Engineer: The target is a DUF1033 family protein: MEWNWNKTSINLPYSYENLKTLLDTICKKENEFPQVDFCMWCDNLTMAWDEEDLDDQDQLAFGIARDIEAQWDLYWYEFYSHEQLRKMDLTKLEFPPDWFKEFAVELAEK

The starting nanobody, numbered sequentially along its chain, is: QVQLQESGGGLVQPGGSLRLSCAASGFAVSDDDMSWVRQAPEKGLEWVSTIEGKTGKTYYKDSVKGRFTVSRDNAKNTLYLQMNSLKPEDAAQYYCARRQRLPDDYGYVRKILRGQGTQVTVSS

The predicted pose of the binder on its target:
């Protein structure tokens, strides 16, 4: 199957550990990567793991990554039309404070 | 025109069941990934479930896995969400959403269409 991979500055391999690391980082004030790049990395993770047999830990990570990318898409359409979003610098868009913390808590649960 | 219309919401007791429907027109529900999302009071939108257009594979948020089932009927062009063992935290406005993965150089913006939603209330 041919996939249309999203562009992102994040080149980490797809894994539970790297998802956890990125989530912990994005929650910090010192975070340097755009939130959109993380959300696109999560979408790529869900495509890379499509049709894979996942253990319980990776299945949890897959579900959280899918939730993150879906929430990103849906959130901005509450405020902007499709045409507006295509013209915006998406690297400057940020969720309200604490949005990613809930995902970090969920991922730490087994 | 491309349209989505949710129905089937209502009031149920904890532990009860509801089946939501999403009638689509202007496109086939199997063309693109289709999702259920919900919005509770004082919360943003929350992803619930996805059914992939091409493969029909289903995915669920952990908190609903085992209780909710997404399905589709291509002949009726309708998406369904069967909700069992409902809890107070499931109370929300539920929307179905078409999420088109557009092939472009950036991949940052997907075209999203959703309906007006249907309300699910869970109370004793």
């Amino acid at each position: 199957m041919e996939w249309n991979w999203n562009k992102t500055s994040i080149n980490l391999p797809y894994s539970y550990e790297n998802l956890k690391t990125l989530l912990d980082t994005i929650c910090k004030k010192e975070n340097e990567f755009p939130q959109v790049d993380f959300c696109m990395w999560c979408d790529n993770l869900t495509m890379a793991w499509d049709e894979e047999d996942l253990d319980d830990q990776d299945q949890l990570a897959f579900g959280i990554a899918r939730d993150i990318e879906a929430q990103w898409d849906l959130y901005w359409y509450e405020f902007y039309s499709h045409e507006q979003l295509r013209k915006m610098d998406l690297t400057k868009l940020e969720f309200p404070p604490d949005w990613f913390k809930e995902f970090a808590v969920e991922l730490a649960e087994k | 025109q491309v349209q989505l219309q949710e129905s089937g919401g209502g009031l149920v007791q904890p532990g009860g069941s509801l089946r939501l429907s999403c009638a689509a027109s202007g496109f086939a529900v199997s063309d693109d990934d289709m999702s259920w999302v919900r919005q509770a009071p004082e919360k943003g939108l929350e992803w619930v479930s996805t059914i992939e257009g091409k493969t029909g594979k289903t995915y669920y948020k952990d908190s609903v896995k085992g209780r909710f089932t997404v399905s589709r009927d291509n002949a009726k062009n309708t998406l369904y969400l069967q909700m069992n063992s409902l809890k107070p935290e499931d109370a929300a406005q539920y929307y179905c959403a078409r999420r088109q993965r557009l092939p472009d150089d950036y991949g940052y913006v997907r075209k999203i269409l959703r309906g007006q939603g249907t309300q699910v209330t869970v109370s004793s």

Analyst: All structures and outcomes here are computed, and would need experiments to confirm them.

Engineer: What does proline in place of Tyr106 do in the binder's CDR3 loop?

Analyst: The modelled interface improves, making this the running best. Tyrosine has no consistent partner, whereas proline rests against target Arg86. Neighbouring binder Asp105 gains a salt bridge to Arg86 and a hydrogen bond to target His82, although binder Tyr108 loses target Val36 and Asp37. Proline's restricted backbone may hold the loop in a useful shape.

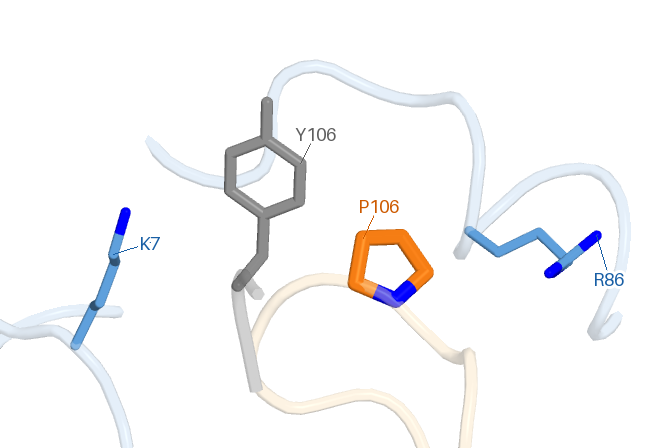
Proline (orange) in place of Tyr106 (gray), with target Lys7 and Arg86 (blue). Throughout, dashed lines are the polar contacts of just the one model drawn; the description keeps to bonds found in a majority of the models.

Engineer: Keeping that proline, what about glutamine in place of Arg99, also in CDR3?

Analyst: That is expected to hurt. Arginine forms salt bridges with target Glu69 and Asp73 and lies against Ala70. Neutral glutamine only grazes Ala70 and Asp73, apparently giving up charge pairing for little in return.

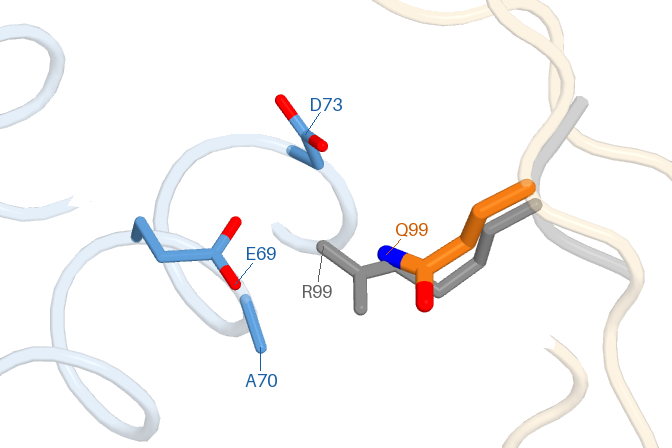
Glutamine in place of Arg99, with target Glu69, Ala70 and Asp73.

Engineer: And lysine in place of Arg99?

Analyst: The modelled interface deteriorates. Lysine pairs with target Glu69 and Asp43, but leaves Asp73 and Ala70. Despite some new packing elsewhere, binder Asp105 loses target His82, and binder Pro106 loses target Arg86. Positive charge alone seems insufficient here.

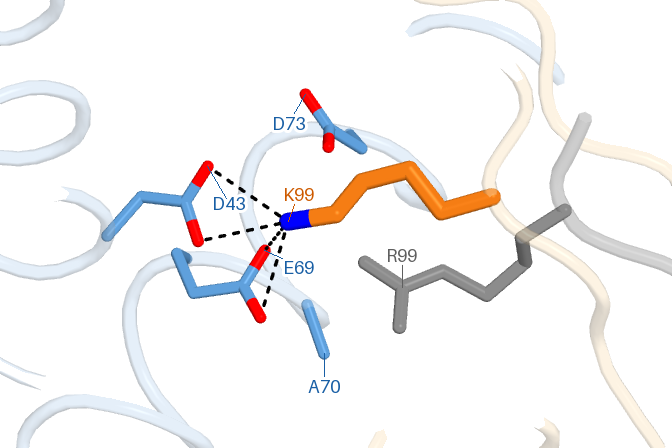
Lysine in place of Arg99, with target Asp43, Glu69, Ala70 and Asp73.

Engineer: How does tryptophan in place of Arg99 fare?

Analyst: It is expected to help, and joins Pro106 in the running best. The broad ring lies against target Ala70, Asp73 and Leu74. Arginine's salt bridges go, as do those from binder Arg110 and Arg114 to target Asp43 and Glu78, respectively. Covering this helix surface plausibly outweighs those losses.

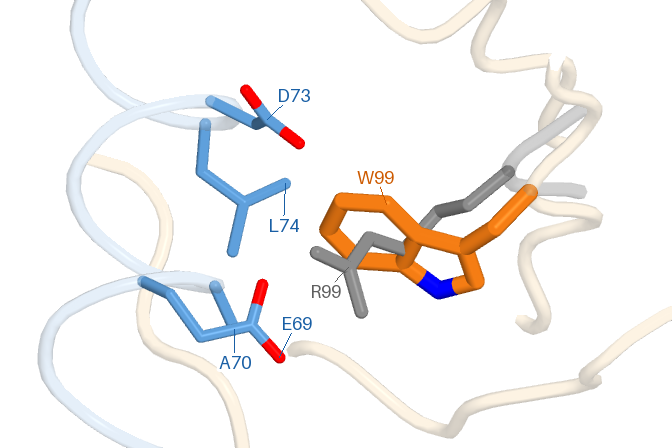
Tryptophan in place of Arg99, with target Glu69, Ala70, Asp73 and Leu74.

Engineer: What about methionine in place of Gly107 in CDR3?

Analyst: This design's modelled interface deteriorates. Glycine has no lasting target contact, and methionine merely brushes target Leu90. Binder Thr55 gains packing against target Glu51, but binder Pro106 comes off target Arg86, suggesting that the added side chain disturbs the loop.

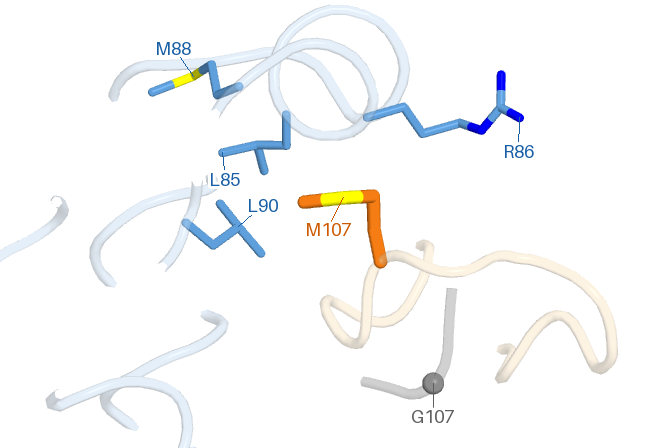
Methionine in place of Gly107, with the earlier binder overlaid on the new pose beside target Leu85, Arg86, Met88 and Leu90.

Engineer: In CDR2, what happens with glutamate in place of Tyr59?

Analyst: The modelled interface deteriorates sharply. Tyrosine sits against target Phe62 and Arg66, while the glutamate design cannot be placed reliably on the target. Losing the aromatic surface and adding negative charge near target Asp50 could both contribute.

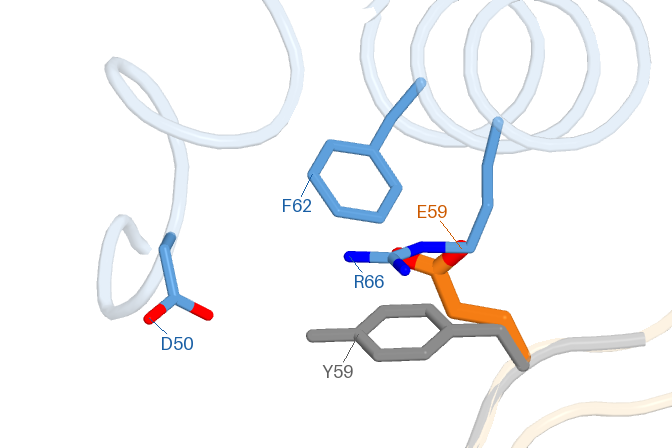
Glutamate in place of Tyr59, overlaid on the earlier design's pose with target Asp50, Phe62 and Arg66.

Engineer: And leucine in place of Arg110, in CDR3?

Analyst: That is expected to hurt greatly. Arginine bridges target Glu69 and Asp73, and with leucine no dependable binding arrangement emerges. A short hydrocarbon side chain probably leaves this acidic patch without the partner it needs.

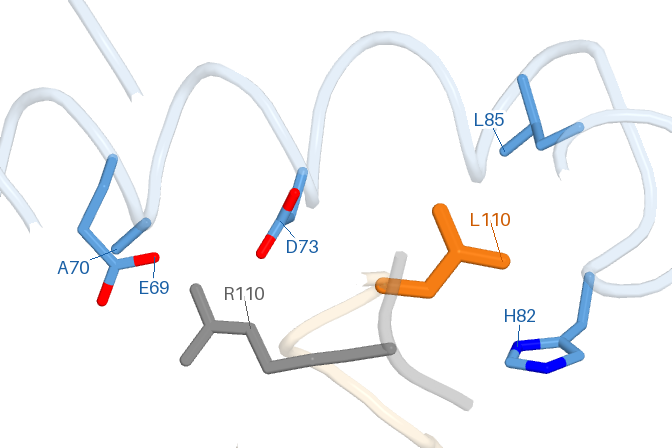
Leucine in place of Arg110, with target residues including Glu69 and Asp73.

Engineer: What comes of tryptophan in place of Ile112 in the same loop?

Analyst: The modelled interface deteriorates. Isoleucine fits against target Asp73 and Tyr77. Tryptophan keeps Tyr77 but trades Asp73 for Leu74, while binder Trp99 loses target Ala70. The two large rings may crowd each other.

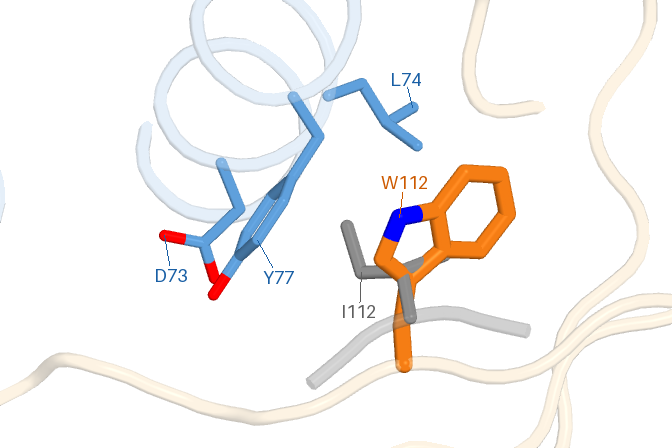
Tryptophan in place of Ile112, with target Asp73, Leu74 and Tyr77.

Engineer: And asparagine in place of Ile112?

Analyst: This substitution is expected to hurt badly. The binder has no trustworthy placement, so its new contacts are unknown. Asparagine is close to isoleucine in size but polar, which suggests that the spot beside target Asp73 and Tyr77 needs nonpolar packing.

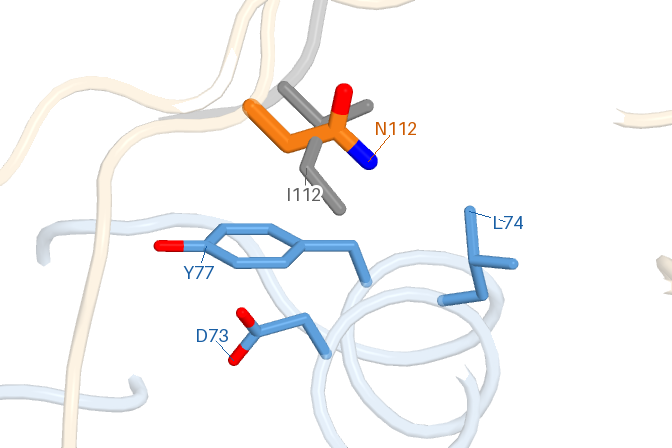
Asparagine in place of Ile112, with target Asp73, Leu74 and Tyr77.

Engineer: How about threonine in place of the binder's Gly107?

Analyst: It is expected to hurt. Unlike glycine, threonine touches target Arg86, but binder Pro106 loses that contact, as it does with methionine. Glycine's small size or backbone freedom may suit this part of the loop.

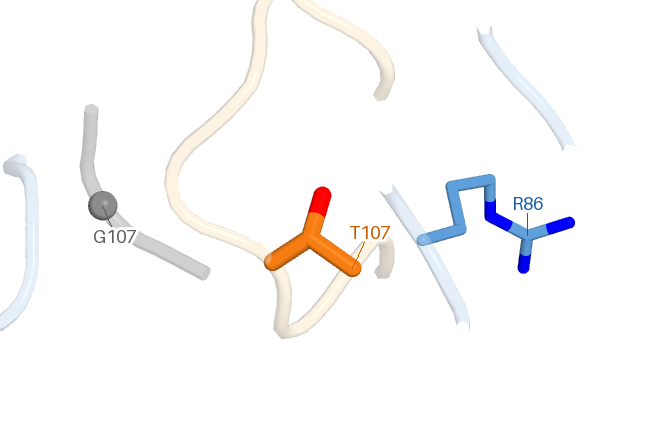
Threonine in place of Gly107, with the earlier binder overlaid on the new pose beside target Arg86.

Engineer: What does arginine in place of Glu52 do in CDR2?

Analyst: The modelled interface improves, and the running best now carries Arg52, Trp99 and Pro106. Glutamate pairs with target Arg66 but sits near the like-charged Asp50. Arginine reverses this, pairing with Asp50 while lying near Arg66. It also hydrogen-bonds to the side chain and backbone of target Thr46 and leans on Trp3. Binder Lys54 gains contacts with target Glu2 and Trp3, and binder Thr50 with target Arg66. Since either residue faces one like charge, the wider network probably explains the gain.

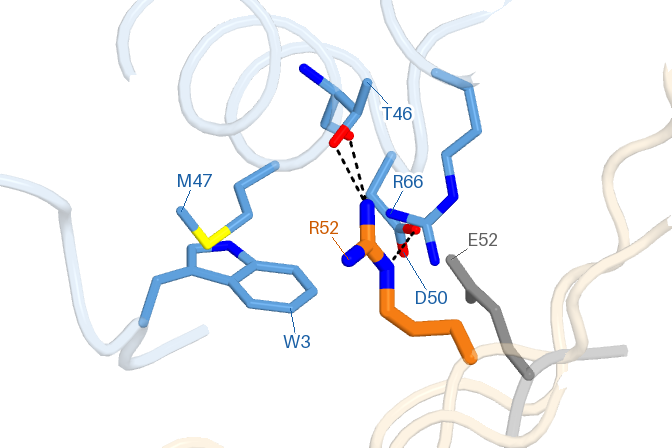
Arginine in place of Glu52, with target Trp3, Thr46, Met47, Asp50 and Arg66.

Engineer: What about tryptophan in place of Leu102 in CDR3?

Analyst: Here the modelled interface deteriorates. Leucine only skims target His82, while tryptophan settles against Asn4. Binder Val109 gains packing on His82, but binder Asp105 loses its hydrogen bond there, and binder Thr50 leaves target Arg66. Accommodating the ring may cost more than it adds.

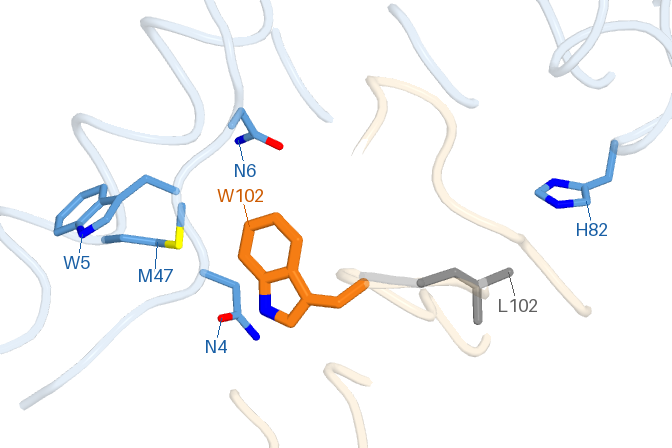
Tryptophan in place of Leu102, with target residues including Asn4 and His82.

Engineer: In CDR1, how does phenylalanine in place of Asp33 fare?

Analyst: It is expected to hurt severely. Aspartate forms a salt bridge with target Arg66, whereas phenylalanine finds no stable partner. Binder Thr50 also loses Arg66, and binder Arg52 loses its hydrogen bonds to target Thr46. The aspartate may support this region by offsetting the neighbouring arginines' positive charges.

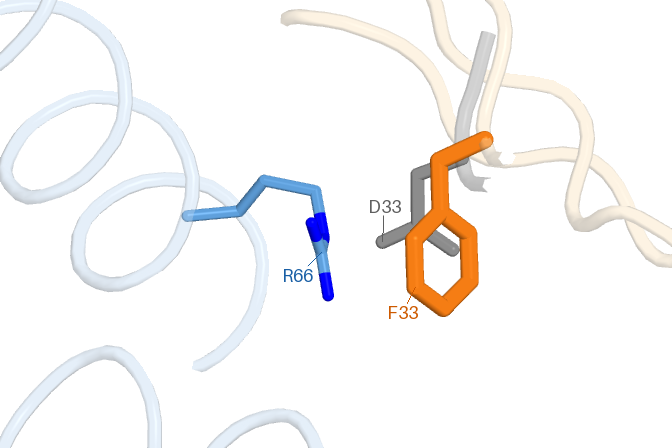
Phenylalanine in place of Asp33, with target Arg66.

Engineer: And leucine in place of Lys54, in CDR2?

Analyst: The modelled interface is essentially unchanged, so lysine stays. Both residues lie against target Met1 and Trp3. Leucine lacks the hydrogen bond to target Glu2's backbone, but binder Thr55 reaches target Met1, and binder Arg101 bonds to target Asn4's backbone, perhaps compensating.

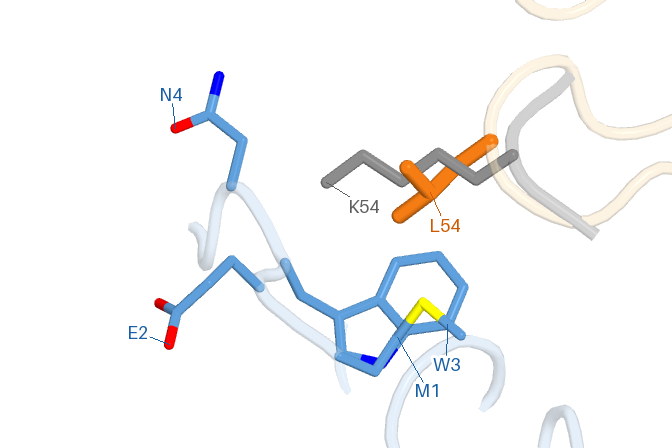
Leucine in place of Lys54, with target Met1, Glu2, Trp3 and Asn4.

Engineer: What happens with phenylalanine in place of the binder's Ile112?

Analyst: That is expected to hurt. In the running best, isoleucine touches target Asp73, Leu74 and Tyr77; phenylalanine drops Asp73. Binder Thr50 loses target Arg66, and binder Trp99 again loses target Ala70. As with tryptophan here, the ring seems too bulky.

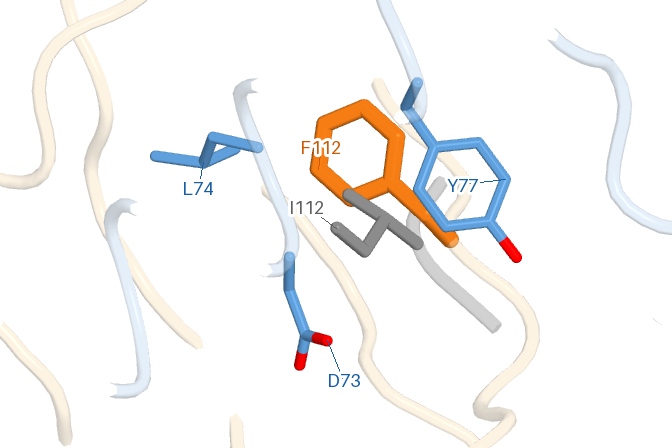
Phenylalanine in place of Ile112, with target Asp73, Leu74 and Tyr77.

Engineer: And glutamate in place of the binder's Pro106?

Analyst: The modelled interface holds about level, and proline is kept. Packing against target Arg86 gives way to a salt bridge with target Lys7. Binder Arg110 gains packing on target Met40, Asp43 and Asp73, while binder Asp105 and Ile112 lose target His82 and Leu74, respectively. These exchanges appear to cancel.

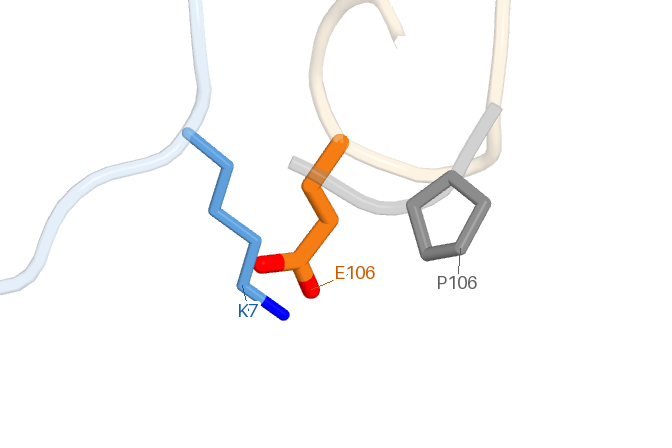
Glutamate in place of Pro106, with the earlier binder overlaid on the new pose beside target Lys7.

Engineer: Which design ranks highest overall?

Analyst: The one combining Arg52, Trp99 and Pro106. It is predicted to be far better than the start, with moderate confidence in its modelled interface. Its sequence is: QVQLQESGGGLVQPGGSLRLSCAASGFAVSDDDMSWVRQAPEKGLEWVSTIRGKTGKTYYKDSVKGRFTVSRDNAKNTLYLQMNSLKPEDAAQYYCARWQRLPDDPGYVRKILRGQGTQVTVSS

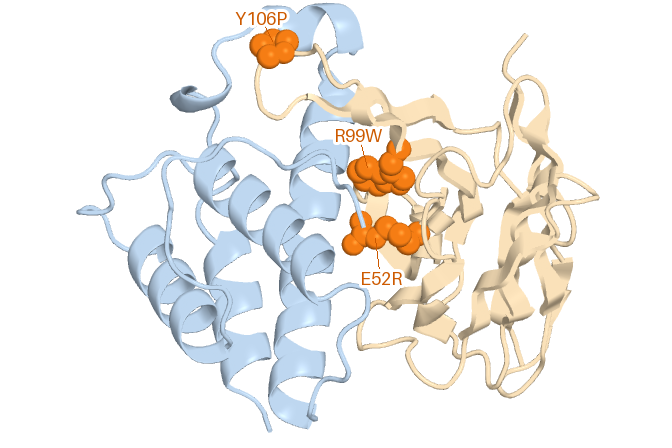
The whole final complex, with the target pale blue, the binder pale orange and the substituted side chains as orange spheres.

Engineer: What does this target want from a binder?

Analyst: The predictions favor close packing along the target helix from Ala70 to Tyr77, supplied by a broad ring at binder position 99 and a compact hydrophobic residue at 112. Framework Val37, Leu45 and Trp47 also cover this helix, though no substitution tests them. Binder Arg110 meets the target's acidic Asp43, Glu69 and Asp73.

Around target Arg66 and Asp50, they favor an acid at binder position 33, arginine at 52 and tyrosine at 59. In CDR3, glycine is preferred at 107, while 106 accepts proline or glutamate. Binder position 54 takes lysine or leucine.

They weigh most heavily against hydrophobic replacements for binder Asp33 or Arg110, an acid at 59 and a polar residue at 112. They also disfavor glutamine or lysine at 99 and extra bulk at 102, 107 or 112, where new contacts come with the loss of existing ones.